Designing a minibinder against an HTH HARE-type domain protein

The target is an HTH HARE-type domain-containing protein from Bacteroidota, possibly just one domain of it: MVEKREYVKRLGVFLHQNGTTMSITELADHLKRNHFKTDSGADYEGGRGTYGFISTTYDWLVAQGQQAEADSVAKAFTKPDGSYAY

The starting binder is a helical miniprotein of 94 residues: SEEEEEEERRRRRLERILKQMEQGFAEFKAAVKSAKSSKSKSSAAGSSAAREALKTLANLFAEALAIAFQGGDESEIERLAKQFKRAARKVKSQ

Structure prediction before any mutation:
Amino acid sequence: MVEKREYVKRLGVFLHQNGTTMSITELADHLKRNHFKTDSGADYEGGRGTYGFISTTYDWLVAQGQQAEADSVAKAFTKPDGSYAY
Amino acid sequence: SEEEEEEERRRRRLERILKQMEQGFAEFKAAVKSAKSSKSKSSAAGSSAAREALKTLANLFAEALAIAFQGGDESEIERLAKQFKRAARKVKSQ
């Protein structure tokens, strides 16, 4: 199993470092197209499961002592209304 | 073994491509910021085109990264990197 959390970490750090955001819909499309699965084995659809995935990635990074990276992930992804998805 | 060495060279090449895309994005954004501080009248349309280009570049990087994490086709990552460079150059030439 490829480590989904490492993907979102690297993407989130990149986005935040460059003062850029990505919608949760765009993130979900990348995840689905590339066959990332939820923990239950389902596809990411229209942002479904993506909020939880962002939250899980944040918690994992904090547990690894990587607070700066966690904060980057929290600020990289947005809801349709433009607010942060975390 | 030769297979392990070949896989390591492949991984290093993919990482190099991804880092070049990251650096290219940062340079593009810096160039856009520098152009906005200029007193040029080419302002509003260029700003909108630059914003759309940044979104396109970010999505190209995100897709290339996803393919790399899933062990996907290296030629697809190279194609995305070429699209990335083309998109960045097109806006800068306008």

The site is mostly helical. One stretch of the target presents Tyr7, Leu11 and Phe14 as a hydrophobic surface, alongside Arg10, Gln17 and Asn18. A loop carrying Thr20, Thr21 and Met22 leads into a more polar helix with Glu26, His30, Arg33 and Asn34. At the start, the binder lays its second helix across this site, while its first helix reaches the target's Arg10, Phe14, Asn18 and Thr20.

All structures and binding effects here are computed, and only experiments could confirm them. Each variant is made from the best design so far, the incumbent, and compared with it.

1. E7R + E8R + K85N is predicted to be neutral. Binder positions 7 and 8 lie in the first helix and position 85 in the third, and none touches the target steadily before or after. The only addition is some packing between the binder's Glu63 and the target's Arg33. Two charge reversals are a sizeable chemical change, but they seem to matter little away from the interface. The starting design remains the incumbent.

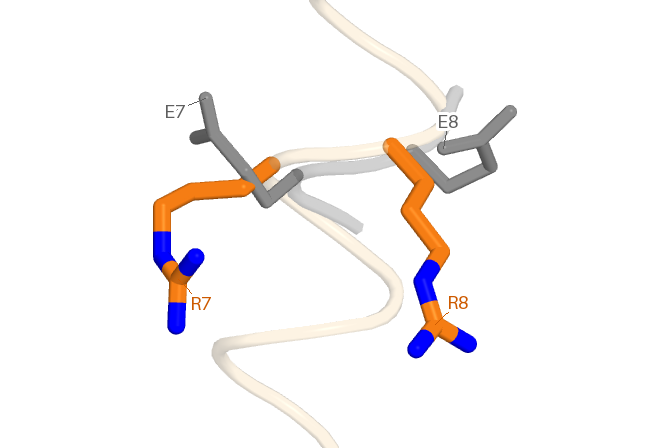
E7R and E8R, with old side chains in gray and new ones in orange; target residues, blue in these close-ups, are too distant to be drawn here. Throughout, dashed lines are the polar contacts of just the one model drawn; the description keeps to bonds found in a majority of the models.

2. With E63D, predicted affinity falls. Glu63, in the binder's second helix, forms a salt bridge with the target's Arg33 and hydrogen bonds with its His30 and Asn34. Aspartate has the same charge but is a methylene shorter, and here it holds Arg33 and His30 while losing Asn34. The binder's Phe61 and Ala62 also lose contact with the target's Leu11 and Met22, respectively. In this setting the shorter reach may make it harder to satisfy the polar partners while keeping the helix well seated. Glu63 stays.

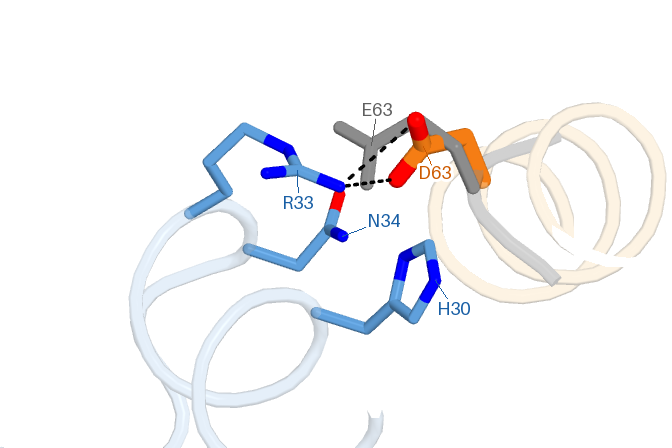
E63D beside the target's His30, Arg33 and Asn34.

3. E15K + K55A + F69M ranks about level with the incumbent. The binder gives up the salt bridges from Glu15 to the target's Arg10 and from Lys55 to the target's Glu26, and neither new residue finds a partner. The binder's Glu22 also releases Arg10. At the far end of the second helix, Met69 keeps the contacts phenylalanine had with the target's Glu6 and Tyr7, and trades Val2 for Arg10. Either those exposed salt bridges are worth little or the methionine offsets their loss; the combination cannot tell us which. Nothing is carried forward.

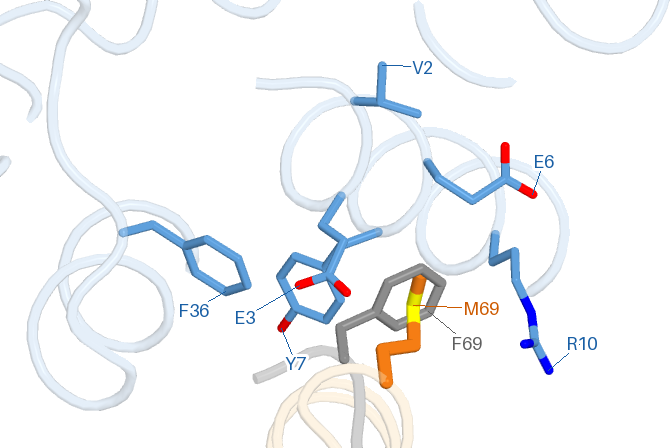
F69M among the target's Val2, Glu6, Tyr7 and Arg10.

4. E15D + F61Q + E63D is predicted to bind much worse. The binder's Asp15 does not keep the salt bridge to the target's Arg10. Phe61, in the second helix, rests against the target's Leu11 and Phe14, whereas glutamine touches only Phe14, and the binder's Glu22 and Phe25 come away from that ring too. The binder's Arg13 gains a hydrogen bond to the target's Asn34 but ends up near the like-charged Arg33. Asp63 retains all of glutamate's polar partners this time. Putting a polar amide on a hydrophobic patch is a plausible cause, although the blame cannot be divided among the replacements. The incumbent is unchanged.

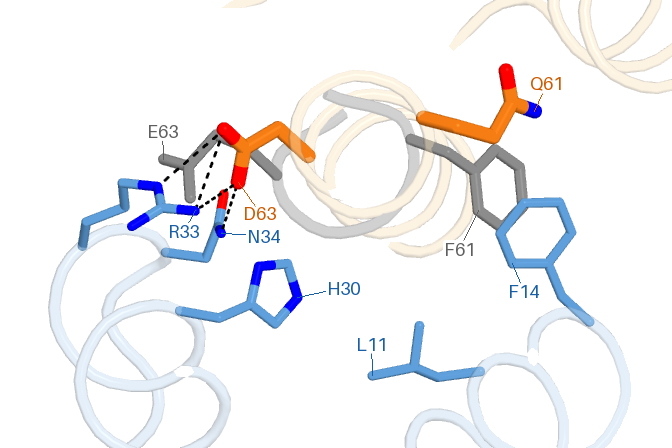
E63D and F61Q with the target's Leu11, Phe14, His30, Arg33 and Asn34.

5. A58M + F61M + E63L is predicted to be severely damaging. The modelling yields no reliable binding arrangement, so only the old contacts can guide us. All three positions lie in the binder's second helix. Ala58 just grazes the target's Phe14, Leu15 and Met22, and methionine may be too large for that spot. The other replacements remove the aromatic ring beside the target's Leu11 and Phe14, and the carboxylate serving its His30, Arg33 and Asn34. Any of these could contribute, and all are dropped.

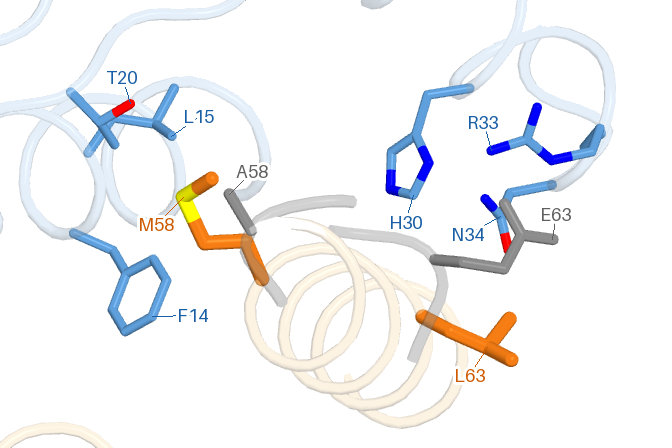
E63L and A58M, shown with the target's Phe14, Leu15, Thr20, His30, Arg33 and Asn34.

6. F69M + A81H + A88I is predicted to bind better. The alanines at 81 and 88, in the binder's third helix, had no steady contact with the target. Now His81 leans against the target's Phe14 and hydrogen bonds to its Gln17, while Ile88 meets Phe14 and Asn18. Met69 covers the target's Val2, Glu6 and Tyr7, as phenylalanine did, and adds Arg10.

The whole pose shifts. In the first helix, the binder's Glu15 and Glu22 let go of the target's Arg10, and Glu74 of the third helix takes over the salt bridge. The binder's Leu54 and Lys55 engage the target's Thr20 and Thr21, respectively. A reasonable reading is that larger side chains let the third helix cover Phe14 and its polar neighbours, though no single replacement can claim the gain. This variant becomes the incumbent.

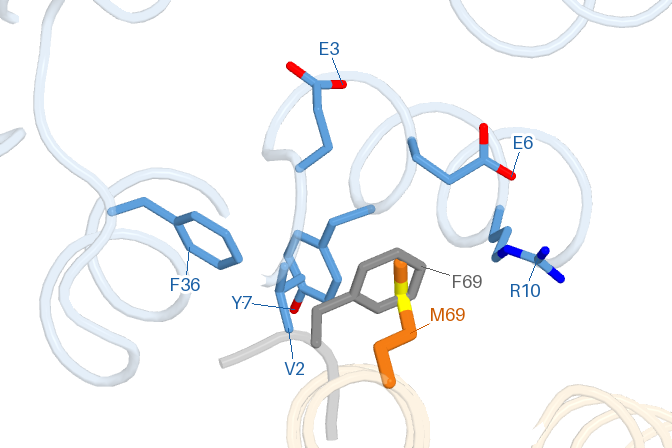
F69M next to the target's Val2, Glu6, Tyr7 and Arg10.

7. K55A ranks far worse. In the shifted pose, the binder's Lys55 hydrogen bonds to the target's Thr21, including its backbone, and alanine has no way to do so. Several third-helix contacts disappear as well: the binder's Ile77 leaves the target's Arg10, Ile88 leaves Phe14, and Lys92 leaves the Asn18 backbone. The penalty may reflect this wider loosening in this particular design more than a need for lysine, since the same replacement was part of the neutral variant 3. Lys55 is retained.

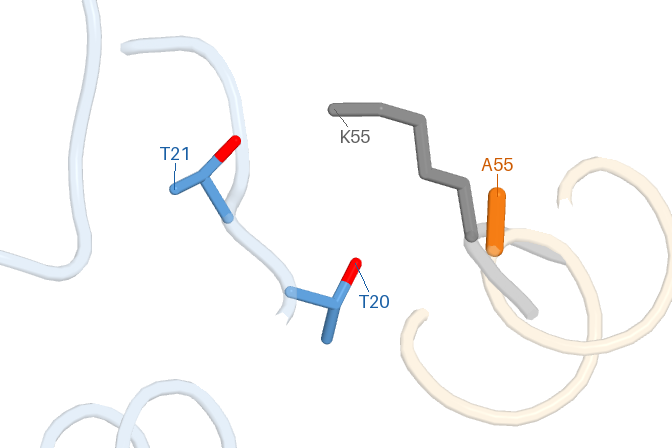
K55A near the target's Thr20 and Thr21.

8. R13Q + L54F + Q70H is predicted to be deleterious. Arg13, in the binder's first helix, only brushed the target's Asn34, and glutamine makes no steady contact. In the second helix, Phe54 adds the target's Asn18 to the Thr20 contact that leucine had, and His70 touches the target's Val2 just as glutamine did. Meanwhile the binder loses the hydrogen bonds from Lys55 to Thr21 and from His81 to Gln17, along with Ile77's contact with Arg10. The bulkier ring may nudge the binder off the target's loop, but it is not tested alone. The incumbent stands.

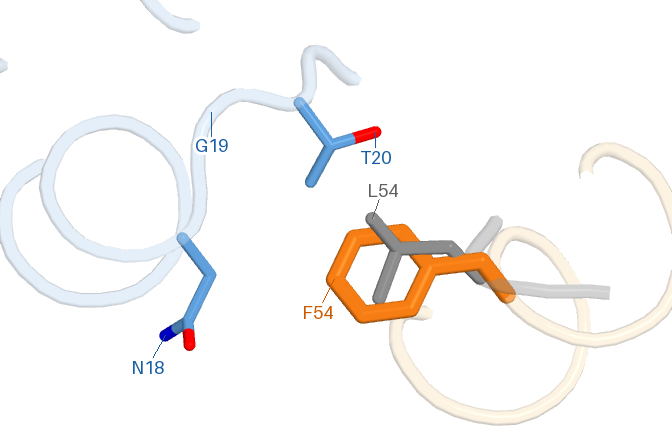
L54F against the target's Asn18, Gly19 and Thr20.

9. A87R is predicted to be advantageous. Position 87 is in the binder's third helix, where neither alanine nor arginine touches the target steadily, so the contacts do not explain the gain. An effect on the helix itself or on overall charge is conceivable, but speculative. Arg87 joins Met69, His81 and Ile88 in the new incumbent.

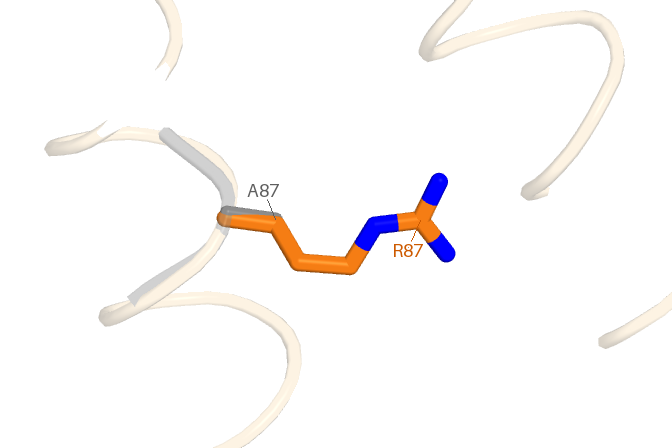
A87R, with no target residue near enough to be drawn.

10. K55A, now on the Arg87 background, leaves predicted affinity about the same. The binder again loses its hydrogen bond to the target's Thr21, but this time the third-helix contacts survive. That fits the idea that the hydrogen bond is dispensable when the rest of the interface holds, although how Arg87 might help is unclear. The same replacement can fare very differently in nearly identical designs. With no gain on offer, Lys55 stays.

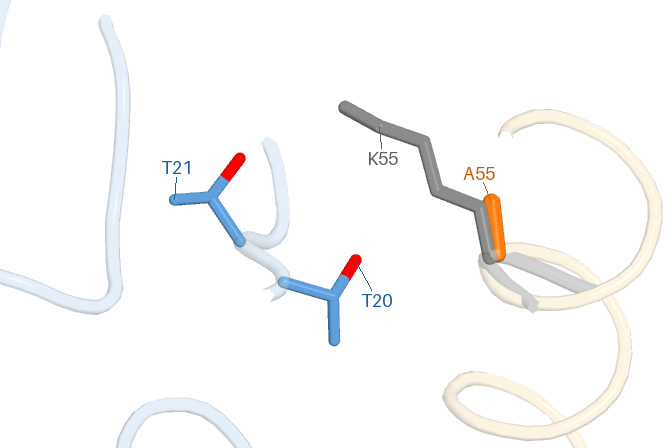
K55A beside the target's Thr20 and Thr21.

11. E63D + G72D + F84L is predicted to be tolerated. The binder's Asp63 preserves the salt bridge with the target's Arg33 and hydrogen bonds to His30 in place of Asn34. Position 72, in a binder loop, makes no steady contact as glycine or aspartate. In the third helix, Leu84 sits against the target's Phe14 as phenylalanine did, suggesting that an aliphatic side chain can serve there. The cost of E63D in variant 2 does not show here, perhaps because the pose differs or the other replacements compensate. None is adopted.

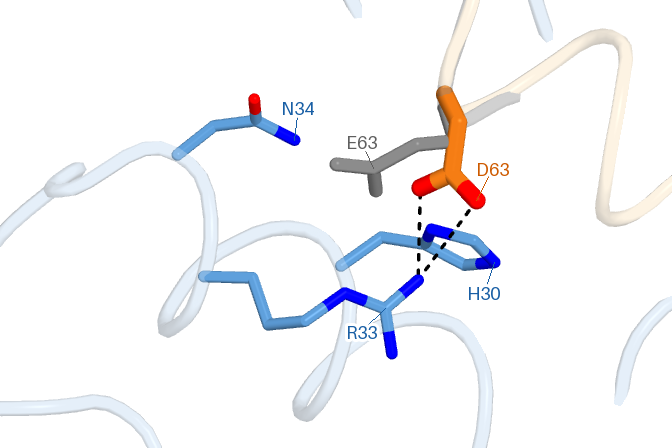
E63D with the target's His30, Arg33 and Asn34.

12. E74D makes no real difference to the ranking. Glu74, early in the binder's third helix, forms a salt bridge with the target's Arg10, while the shorter aspartate only skims that residue. Solvent-exposed ion pairs often contribute little because water competes for both charges, and that may apply here. The incumbent keeps Glu74.

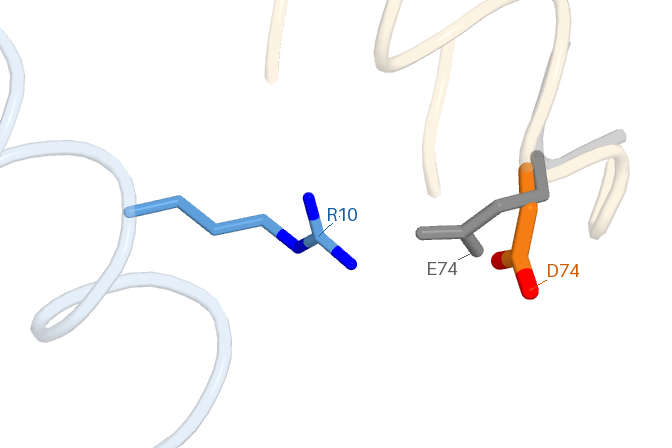
E74D and the target's Arg10.

13. K92R is predicted to be neutral. Near the end of the binder's third helix, lysine and arginine both hydrogen bond to the backbone of the target's Asn18. Each is a long, positively charged donor suited to a backbone carbonyl, so they appear interchangeable. Lys92 remains.

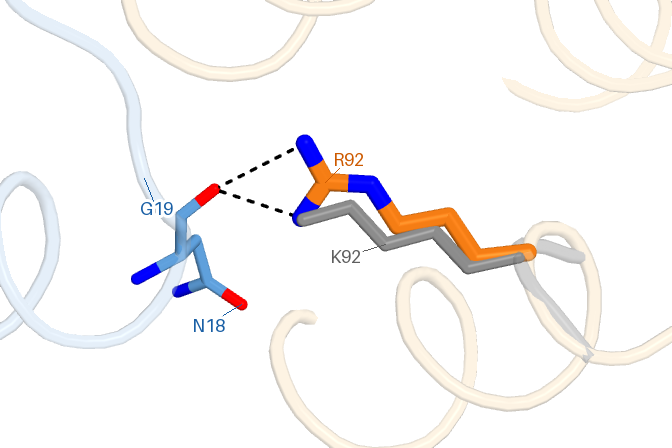
K92R by the target's Asn18 and Gly19.

14. For F61Q + A66L + E74D, predicted affinity falls steeply. As in variant 4, the binder's Gln61 touches the target's Phe14 but loses Leu11. Ala66 sits against the target's Tyr7 and Asn34, and leucine extends further to Val2 and Phe36. Yet the binder's Lys55 and Asn59 lose their hydrogen bonds to the target's Thr21 and His30, and Ile77 slips off Arg10. Asp74 does form the Arg10 salt bridge here and was neutral alone, so suspicion falls on lost hydrophobic cover at 61, crowding at 66, or both. The variant is set aside.

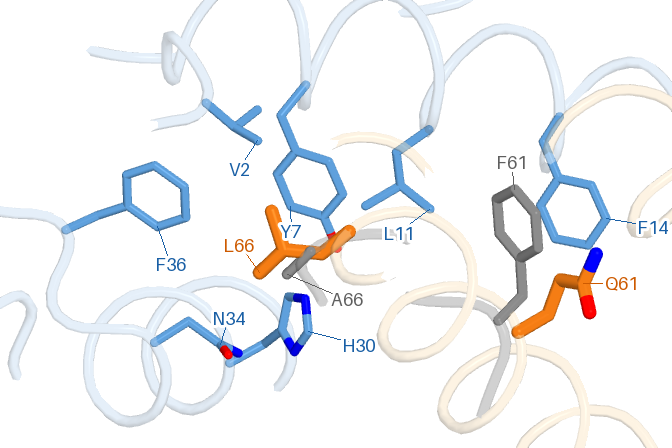
A66L and F61Q among the target's Val2, Tyr7, Leu11, Phe14, Asn34 and Phe36.

15. A58L is predicted to be strongly deleterious. The binder's Ala58 lightly touches the target's Phe14, Leu15, Thr20 and Met22, and leucine makes fuller contact with the first three. However, the binder's Leu54 loses the target's Thr20, Lys55 swaps Thr21 for a salt bridge with Glu26, and Lys85 leaves Gln17. The larger side chain probably acts as a wedge, which would also fit the result with methionine in variant 5. Light contact need not mean spare room, and Ala58 is kept.

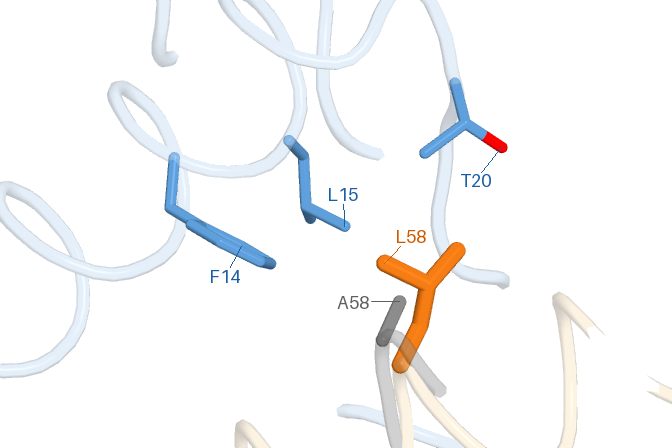
A58L facing the target's Phe14, Leu15 and Thr20.

16. L65I ranks worse. Leu65, in the binder's second helix, nestles among the target's Tyr7, Arg10 and Leu11, whereas isoleucine contacts only Tyr7. The binder's Gln70 also loses the target's Val2. The isomers are similarly hydrophobic, so shape is the likely issue: isoleucine branches nearer the backbone and seems to fill this recess less well. The incumbent is unchanged.

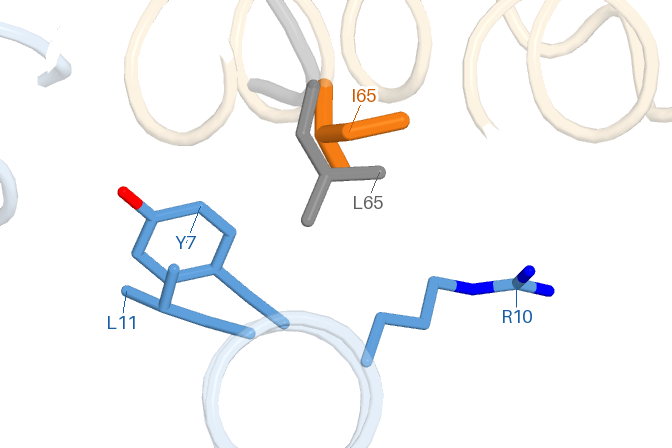
L65I with the target's Tyr7, Arg10 and Leu11.

17. L65H is predicted to bind far worse. The binder's His65 reaches the target's Tyr7, Arg10 and Leu11, as leucine does, and adds a hydrogen bond to the Tyr7 backbone. Elsewhere, the binder's Gln70 and Ile77 lose the target's Val2 and Arg10, and His81 gives up its Gln17 hydrogen bond while gaining contact with Arg10. Burying a flat, polar ring probably costs more than the new bond repays. Together with variant 16, this suggests that both shape and hydrophobicity matter here, and Leu65 stays.

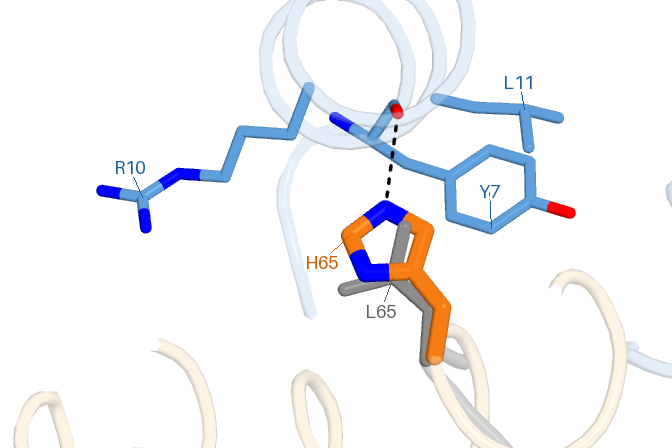
L65H amid the target's Tyr7, Arg10 and Leu11.

The best design overall is variant 9, which carries F69M + A81H + A87R + A88I: SEEEEEEERRRRRLERILKQMEQGFAEFKAAVKSAKSSKSKSSAAGSSAAREALKTLANLFAEALAIAMQGGDESEIERLHKQFKRRIRKVKSQ

It is predicted to bind far better than the starting design, and its interface is modelled with confidence.

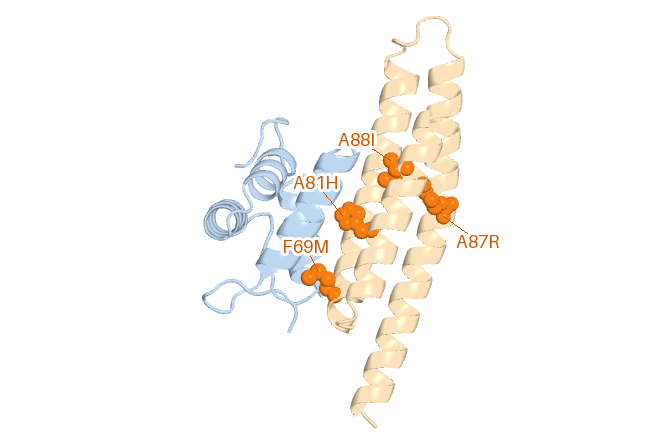
The final complex, with the target in pale blue, the binder in pale orange and the side chains that differ from the start as orange spheres.

For this target, the predictions favor a closely seated second helix with a hydrophobic centre. That means the binder's Leu65 among the target's Tyr7, Arg10 and Leu11, and Phe61 over Leu11 and Phe14, although position 61 was only changed in combination. Binder position 58 should stay small. The best design also keeps alanine at 62 and 66, and covers the target's Val2, Glu6, Tyr7 and Arg10 with Met69. On the polar side, the predictions favor an acid at binder position 63 facing the target's Arg33, with glutamate the safer choice, while Asn59 hydrogen bonds to the target's Glu26 and His30.

They also favor a third helix that closes over the target's Phe14, using His81 and the hydrophobic residues at 84 and 88, with His81 also bonding to the target's Gln17. Arg87 is favored for reasons the contacts do not reveal. The binder's rim is more forgiving, accepting either acid at 74 and lysine or arginine at 92, while the value of Lys55 depends on the background. The predictions argue against bulk at 58, isoleucine or histidine at 65 and, less certainly, a polar residue at 61 or any replacement that gains a local contact by unseating its neighbours.